The target was the ribosomal processing cysteine protease Prp from Spiroplasma, possibly a single domain of it.

Target sequence: MVQAKVTFREQTIQLIEITGHAEAGEFGNDLVCAGITAIVSGALNGLDLLHHSKVKLTVLENQIIIKVIKQDSDLQKLLQFLLIQLQTINVQYPKNFAIEEVL

Starting antibody Fv, with heavy (HC) and light (LC) chains each numbered sequentially: VH: QVQLQESGPGLVKPSQTLSLTCSFSGFALPGELRYVGWIRQPSGKGLEWLAHISNLGRTSYNPSLKSRLTISKDTSKNQVSLKITSVTAADTAVYFCARSKAPRSEILDWGQGTLVTVSS VL: DIQMTQSTSSLSASVGDRVTITCRASQDVDNELSWYQQKPGKAVKLLIYYTNRLRSGVPSRFSGSGSGTDYTLTISSLQQEDFATYFCLQSDDLPLTFGQGTKLEIK

Backbone model:
């Protein structure tokens, strides 16, 4: 199962953590992983190019962390867009991908 | 398998420009953010990070050397190049190509290194 | 620039020993600390990333710990192939900076 944890502070996104644990051999799991990978890879490239100094990107073997260093309204729109894209997968594949929103 | 290979001149005269090229292969996933950059090690001394460049051209430089460094990429050849202008004996070192997945991240893969000597 | 200090430049040990190597940062590096092994004629090898995560293919006798400014690499039972130079790297902020290295030599 892939999990995303989105931490908010005062109604803005502060931290996004994506952890990948795929259940072995299940139909649809490869499709969900491919979709999440495409969304997240694009987001990392975009955030790196457009907001390099305002966001810290950490890419680990089984985890991706997006941490806001300096809030910016355009950055928040991009992070909200990322969350919405992940939500479209979560709604369709709730058994394969979970999103937790934390205050 | 990720492979990184440095190519350099071996010997460079003082005041000239040092040019290095890194050829790389084996990066598995399309569209992944990646950085390729340069680290050097003078004989018997510690490692010094110089510069890196992302797959989309975002660059960062060590401030101590920034005025003399230029990093560039050739996407069609899977190559990243570094130029160091106005070299002195202090630039004599083994130069390593290095790969990471984010600008502030661990170095996942290193080349074998290439020795560059600055000497008359 | 964040300065990384490895206070021990050279360490002698025997096969089977437990070895610890320390790295101190001039400021909190938020666990963005990694450890590398360097042998003559070989590519530098990542051992530990994000303080305590073992890279795939690295023997489990290697481990990392620490937080804030103080970090440690541990080799629980030293093997013949572990005699090398070990470096830490902070990646919390640019420029990336390395410790000076600790050369682990056979006793």
């Amino acid at each position: 199962m892939v999990q995303a944890k989105v931490t908010f502070r005062e109604q803005t996104i502060q931290l996004i953590e994506i952890t990948g644990h795929a259940e072995a051999g299940e139909f649809g799991n490869d499709l969900v992983c491919a979709g999440i990978t495409a969304i997240v890879s694009g987001a990392l490239n975009g955030l790196d190019l457009l907001h390099h100094s305002k966001v810290k990107l950490t890419v680990l073997e089984n985890q991706i962390i997006i941490k806001v260093i300096k809030q910016d309204s355009d950055l928040q729109k991009l992070l909200q867009f990322l969350l919405i894209q992940l939500q479209t997968i979560n709604v369709q594949y709730p058994k394969n991908f979970a999103i937790e929103e934390v205050l | 398998q990720v492979q990184l290979q440095e190519s350099g001149p071996g010997l460079v005269k003082p005041s000239q420009t040092l040019s290095l090229t890194c050829s790389f292969s084996g990066f598995a996933l399309p569209g992944e953010l990646r950085y390729v950059g340069w680290i050097r090690q003078p004989s018997g001394k510690g490692l010094e990070w110089l510069a890196h460049i992302s797959n989309l051209g975002r660059t960062s430089y060590n401030p101590s050397l920034k005025s003399r460094l230029t990093i560039s990429k050739d996407t069609s050849k899977n190559q990243v190049s570094l130029k160091i202008t106005s070299v002195t004996a202090a630039d004599t070192a083994v130069y390593f190509c290095a790969r990471s997945k984010a600008p502030r991240s661990e170095i996942l893969d290193w080349g074998q290194g290439t020795l560059v000597t600055v000497s008359s | 620039d964040i300065q990384m200090t490895q206070s021990t430049s050279s360490l002698s040990a025997s096969v089977g020993d437990r070895v610890t190597i320390t790295c101190r940062a001039s400021q909190d590096v938020d666990n963005e600390l990694s450890w590398y092994q360097q042998k003559p004629g070989k590519a530098v090898k990542l051992l530990i990333y994000y303080t305590n995560r073992l890279r795939s293919g690295v023997p489990s006798r290697f481990s990392g710990s620490g937080s804030g400014t103080d970090y440690t690499l541990t080799i629980s039972s030293l093997q013949q192939e572990d005699f090398a130079t070990y470096f830490c790297l902070q990646s919390d902020d640019l420029p990336l900076t390395f410790g000076q290295g600790t050369k682990l030599e056979i006793k």

All structures and binding effects described here were predicted by computation, not measured in a laboratory.

## Variant 1: HC L33A and LC S56Y

HC Leu33, in CDR-H1, rested against the target's helical residues Leu44, Asn45 and Asp48, while LC Ser56, in CDR-L2, hydrogen-bonded to target Glu61. The pair was strongly disfavored by the calculation. No reliable complex emerged, so either the lost leucine bulk or the added tyrosine ring could have been responsible.

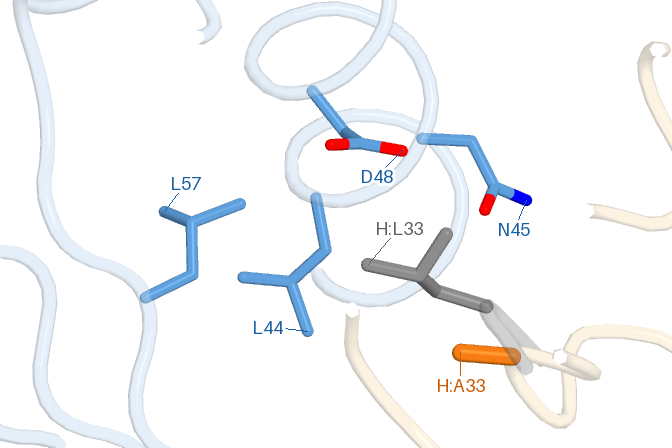
HC L33A beside target Leu44, Asn45, Asp48 and Leu57, with the old side chain gray, the new one orange and the target blue. Here and below, any dashes link polar atoms that lie close in one sampled model; the text goes by what most predictions agree on, which may be fewer bonds.

## Variant 2: HC L33T and LC Y49V

HC Leu33 was replaced again, along with framework residue LC Tyr49, which touched target Leu60 and Glu61 and hydrogen-bonded to the latter. This variant ranked lower than the starting design. Thr33 made no lasting contact, Val49 only grazed Leu60, and HC Gly31 and Asn55 lost their hydrogen bonds to target Asn45. Both new side chains were probably too short.

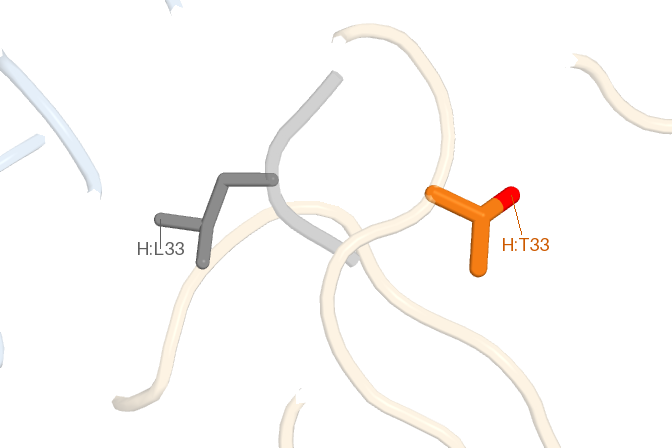
HC L33T, with the old binder laid onto the new pose and no target residue near enough to draw.

## Variant 3: HC L33I and LC E32D

Alongside the helix-facing HC Leu33 came LC Glu32, in CDR-L1, which formed a salt bridge with target Lys56 and a hydrogen bond with Thr58. Predicted affinity was lower. Ile33 reached target Leu44 and Asn45 but not Asp48, and Asp32 kept only the salt bridge. Hydrogen bonds to target Asn45 and Glu61 also disappeared, suggesting a shifted fit.

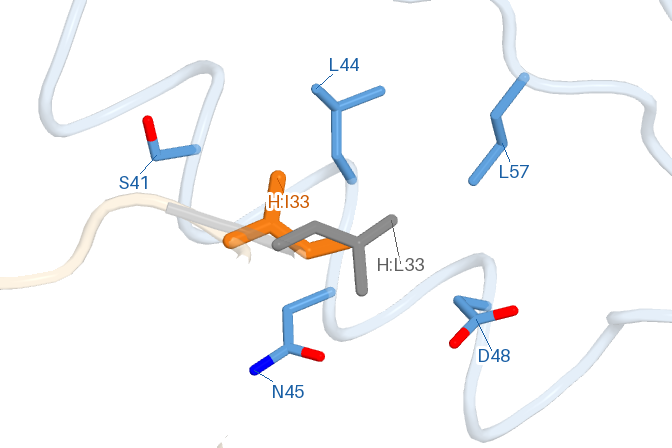
HC L33I with target Ser41, Leu44, Asn45, Asp48 and Leu57.

## Variant 4: HC P103E

HC Pro103, in CDR-H3, lay against target His52. Glutamate here was predicted to improve binding, and this design became the parent sequence. Glu103 sat near target Asp48, a like-charge pairing that could hardly explain the gain. However, HC Arg58 gained a salt bridge to Asp48, and LC Ser56 a backbone hydrogen bond to target Glu61, so the benefit may have been indirect.

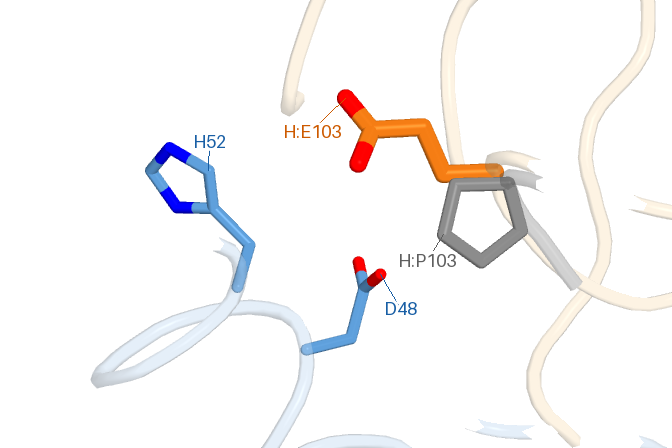
HC P103E with target Asp48 and His52.

## Variant 5: HC N55H

The amide of HC Asn55, in CDR-H2, hydrogen-bonded to target Asn45. With histidine, the design was predicted to bind more weakly than the parent sequence. His55 only brushed Asn45, and the bridge from HC Arg58 to target Asp48 was lost. The larger ring apparently could not reproduce the amide's geometry.

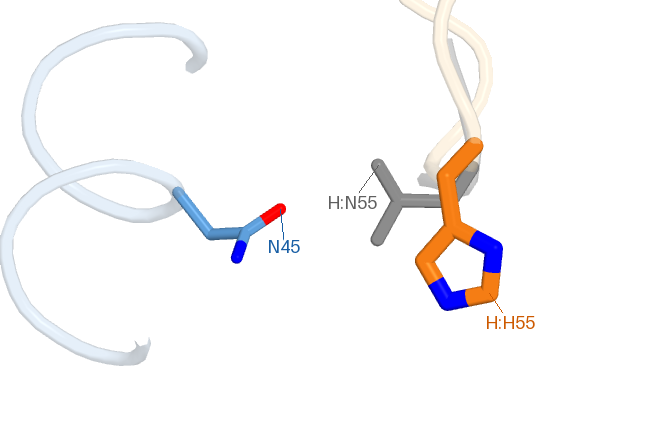
HC N55H with target Asn45.

## Variant 6: HC L56D and LC Y50I

HC Leu56 leaned on target Asn45, and LC Tyr50, in CDR-L2, covered target Thr58 and Leu60. The variant ranked far lower, with no dependable binding arrangement. An aspartate near a helix already carrying target Asp48 may have been costly, but its effect could not be separated from the isoleucine's.

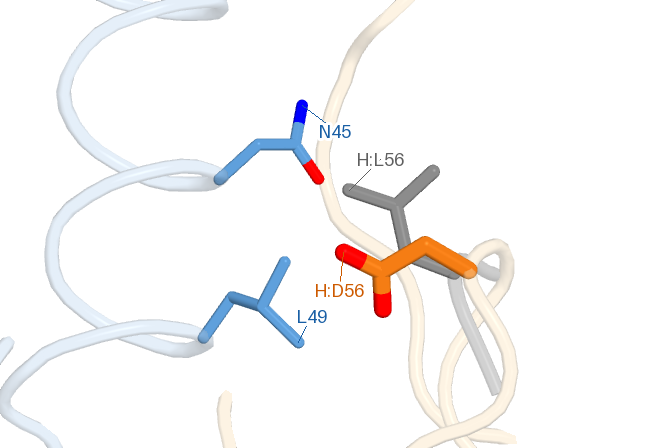
HC L56D with target Asn45 and Leu49, the variant laid onto the earlier design's pose.

## Variant 7: HC L29G

HC Leu29, in CDR-H1, touched target Ala24. Glycine was predicted to impair binding. It made no persistent contact, so the change probably cost some hydrophobic packing and may also have loosened the loop.

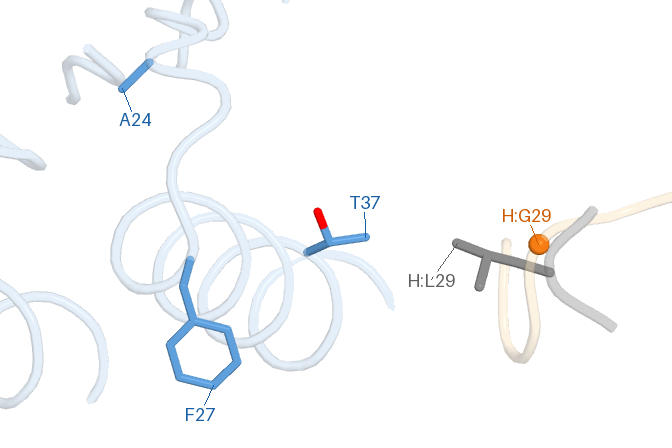
HC L29G with target Ala24, Phe27 and Thr37.

## Variant 8: LC E32D and LC Y50P

LC Glu32 engaged target Lys56 and Thr58, while LC Tyr50 lay over Thr58 and Leu60. The calculation favored the pair, and both entered the parent sequence. Asp32 retained the Lys56 salt bridge and Pro50 still met Leu60, but both left Thr58, and LC Tyr49 let go of target Glu61. These losses did not explain the gain. Proline may have steadied the loop, though neither substitution was tested alone.

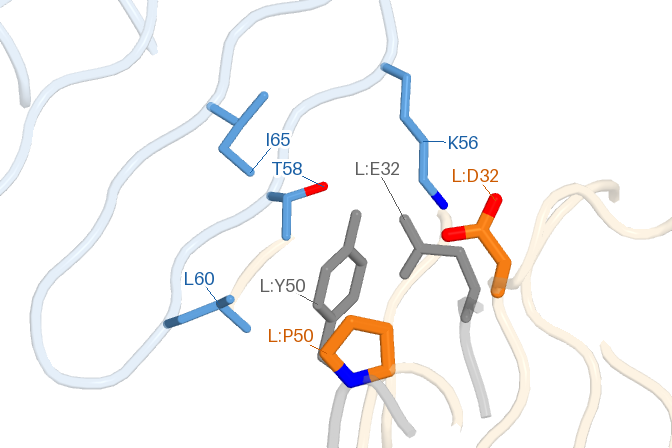
LC E32D and Y50P with target Lys56, Thr58, Leu60 and Ile65.

## Variant 9: HC R104Q and LC S91Y

HC Arg104, in CDR-H3, hydrogen-bonded to the backbone of target His52 and Val55. Its own backbone, like that of LC Ser91 in CDR-L3, bonded to target Lys56. Predicted affinity was much lower. Neither new residue held a contact, and salt bridges to target Asp48 and Lys67 vanished. Glutamine lacked arginine's reach and charge, while tyrosine may have crowded the site.

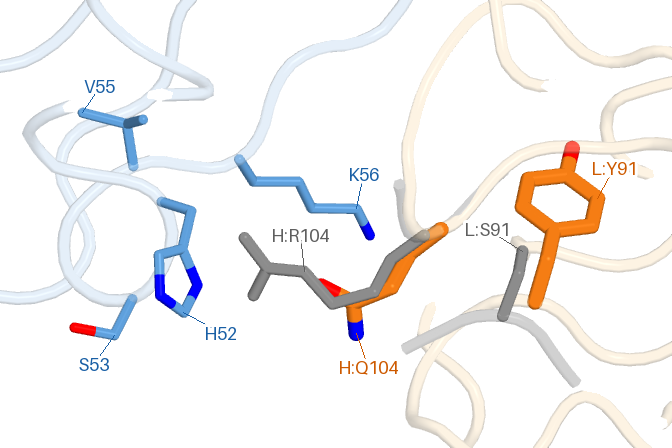
HC R104Q and LC S91Y with target His52, Ser53, Val55 and Lys56.

## Variant 10: HC L33I and LC T51A

HC Leu33 still touched target Leu44, Asn45 and Asp48, whereas LC Thr51 had no regular partner on the target. This combination ranked lower. Ile33 now missed Asn45, and Ala51 stayed out of contact. As in variant 3, isoleucine covered only part of leucine's patch, making its shape a plausible cause, although Thr51 could have supported its own loop.

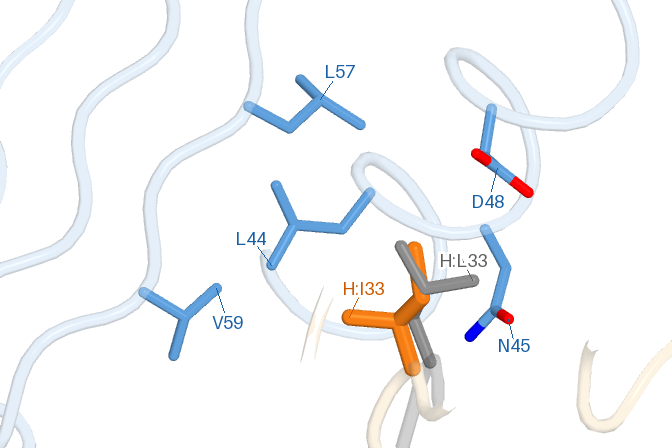
HC L33I with target Leu44, Asn45, Asp48, Leu57 and Val59.

## Variant 11: HC Y35F and HC R58K

HC Tyr35 hydrogen-bonded to target Asp48. HC Arg58 formed a salt bridge with the same aspartate, touched target Leu49 and hydrogen-bonded to His52. These conservative substitutions were predicted to impair binding severely, and no credible complex was found. Removing both the hydroxyl and the guanidinium group may have dismantled the polar network around Asp48.

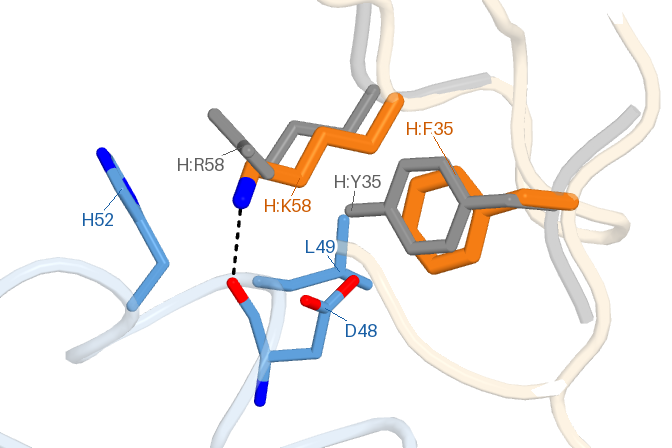
HC R58K and Y35F with target Asp48, Leu49 and His52.

## Variant 12: HC R104K and LC S56R

HC Arg104 held the backbone of target His52 and Val55, and LC Ser56 bonded to target Glu61 through both side chain and backbone. The result was disfavored by the calculation. Lys104 stayed against target Lys56 but lost the bonds to His52 and Val55, while LC Arg56 traded its hydrogen bonds for a Glu61 salt bridge. Positive charge seemed a poor replacement for well-placed hydrogen bonds.

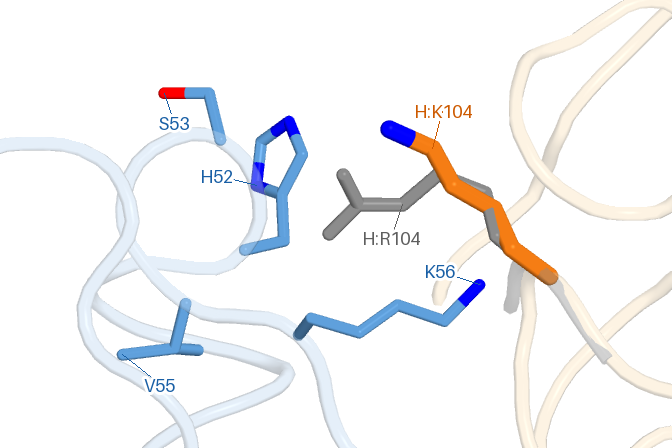
HC R104K with target His52, Ser53, Val55 and Lys56.

## Variant 13: HC Y35P and LC D30E

HC Tyr35 lay against target Asp48 and bonded to it, while LC Asp30, in CDR-L1, paired with target Lys67. The design was predicted to bind far more weakly, and its placement was uncertain. Glutamate preserved the charge, whereas proline removed both ring and hydroxyl and could distort the backbone. That made Y35P the likelier cause, though it was not isolated.

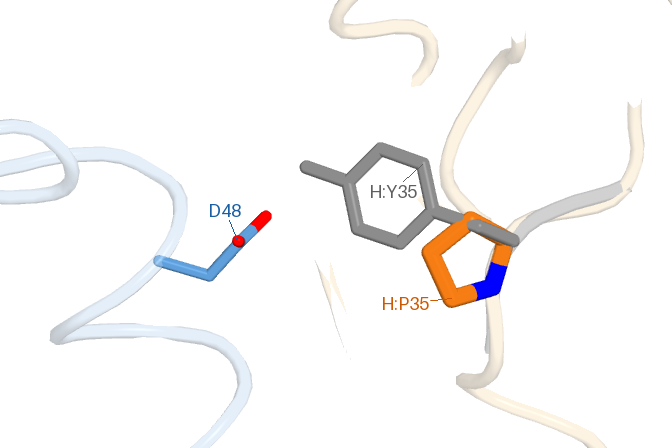
HC Y35P with target Asp48, the variant laid onto the earlier design's pose.

## Variant 14: LC Y49N

By now, LC Tyr49 rested on target Leu60 and no longer bonded to Glu61. Asparagine ranked lower. It scarcely reached Leu60, and HC Arg104 lost its backbone bond to target Lys56, although LC Arg55 gained a salt bridge to Glu61. As with valine earlier, a smaller side chain seemed unable to cover the hydrophobic leucine.

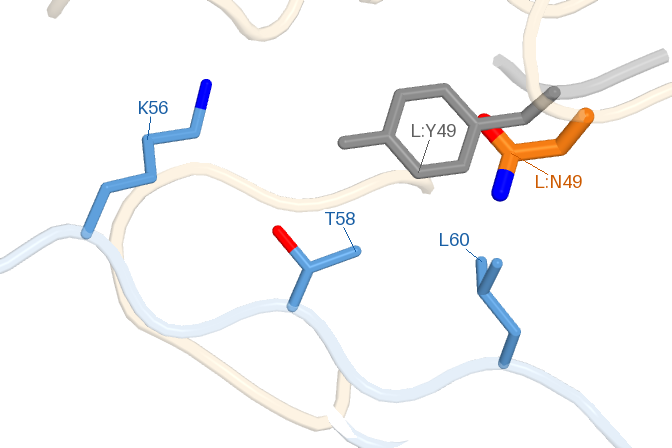
LC Y49N with target Lys56, Thr58 and Leu60.

## Variant 15: HC R34Y and HC E106Y

HC Arg34, in CDR-H1, had no consistent target contact, and HC Glu106, in CDR-H3, only skimmed target Val59 and Leu60. The variant was predicted to bind more tightly, and both tyrosines joined the parent sequence. Tyr106 hydrogen-bonded to the Val59 backbone and settled against Leu60, suiting a strand with both polar backbone and nonpolar side chains. Tyr34 remained out of contact, but an indirect contribution could not be excluded.

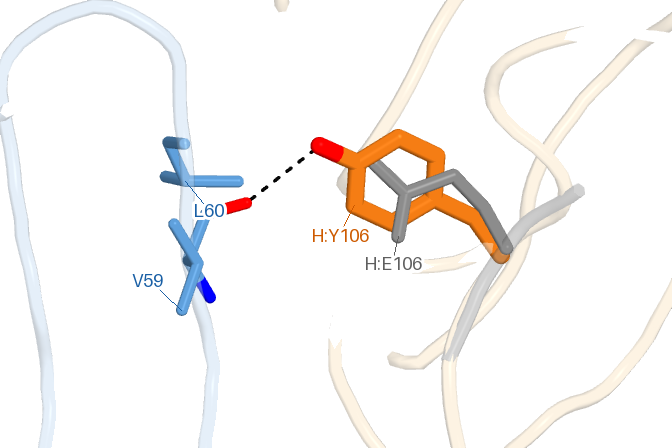
HC E106Y with target Val59 and Leu60.

## Variant 16: HC G31R and HC S105N

The backbone of HC Gly31, in CDR-H1, bonded to target Asn45, and HC Ser105, in CDR-H3, lightly touched target Lys56. The calculation strongly disfavored this pair. Arg31 kept the backbone bond and Asn105 added one to the backbone of target Leu57, while HC Leu33 lost touch with Asn45. These modest shifts did not account for so large a drop.

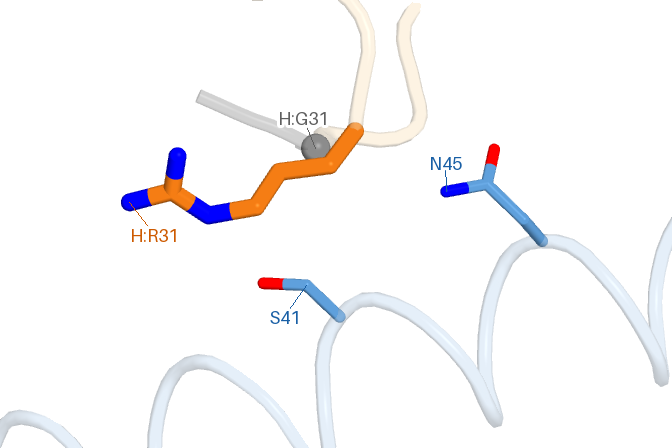
HC G31R with target Ser41 and Asn45.

## Variant 17: LC R55Y

LC Arg55, in CDR-L2, made only glancing contact with target Glu61. Predicted affinity was essentially unchanged with tyrosine, and the parent sequence kept arginine. Tyr55 did lie against Glu61, but that contact apparently offered no net benefit.

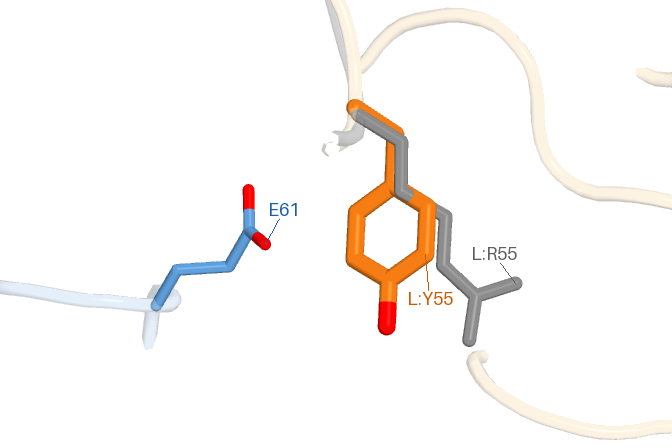
LC R55Y with target Glu61.

## Variant 18: LC D32W and LC S56N

LC Asp32 formed a salt bridge with target Lys56, and LC Ser56 hydrogen-bonded to target Glu61. This variant ranked lower. Trp32 lay across Lys56 and Thr58 without pairing the charge, LC Asn56 kept its side-chain bond to Glu61 but not the backbone one, and HC Tyr106 slipped off target Leu60. The added bulk probably could not repay those losses.

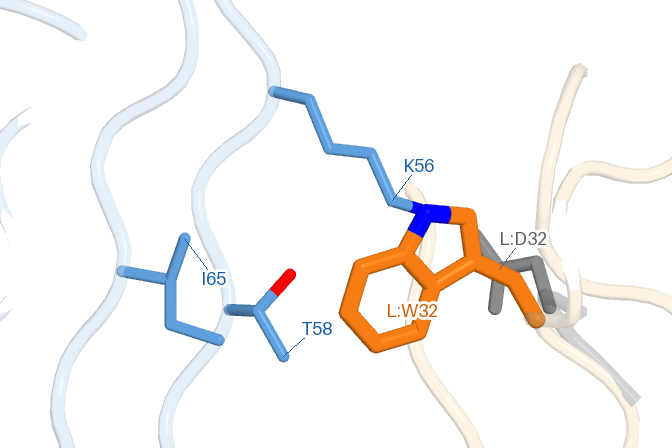
LC D32W with target Lys56, Thr58 and Ile65.

## The resulting design

Variant 15 was the best overall, carrying HC R34Y, P103E and E106Y with LC E32D and Y50P. It ranked far higher than the starting design, and its interface was predicted with confidence.

Final sequence: VH: QVQLQESGPGLVKPSQTLSLTCSFSGFALPGELYYVGWIRQPSGKGLEWLAHISNLGRTSYNPSLKSRLTISKDTSKNQVSLKITSVTAADTAVYFCARSKAERSYILDWGQGTLVTVSS VL: DIQMTQSTSSLSASVGDRVTITCRASQDVDNDLSWYQQKPGKAVKLLIYPTNRLRSGVPSRFSGSGSGTDYTLTISSLQQEDFATYFCLQSDDLPLTFGQGTKLEIK

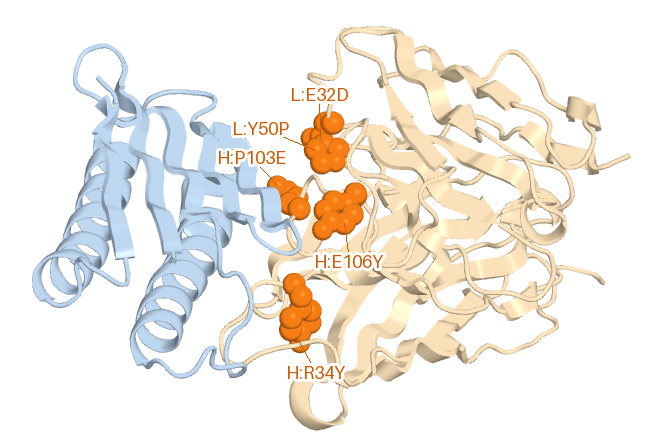
The whole final complex, with the target pale blue, the binder pale orange and side chains that differ from the start as orange spheres.

## What the target wanted from a binder

Along the target's helix, the predictions favored leucine at HC 33 against Leu44, Asn45 and Asp48, a small amide at HC 55 for Asn45, and HC Tyr35 and Arg58 as hydrogen-bond donors to Asp48. Nearby, they preferred arginine at HC 104 for the backbone of target His52 and Val55, leucine over glycine at HC 29, and glutamate over proline at HC 103, the last probably for indirect reasons.

Along the strands and adjoining loop, the favored designs placed aspartates at LC 32 and 30 opposite target Lys56 and Lys67. They covered target Leu60 with LC Tyr49, LC Pro50 and HC Tyr106, and offered LC Ser56 to target Glu61. LC 55 accepted either arginine or tyrosine.

The predictions argued against shrinking the hydrophobic contacts at HC 29, HC 33 and LC 49, giving up the acid at LC 32, or assuming that lysine could stand in for arginine. Many of these preferences came from paired substitutions and so remained tentative for individual positions. Overall, the calculation favored preserving well-placed hydrogen bonds and packing over simply adding charge or bulk.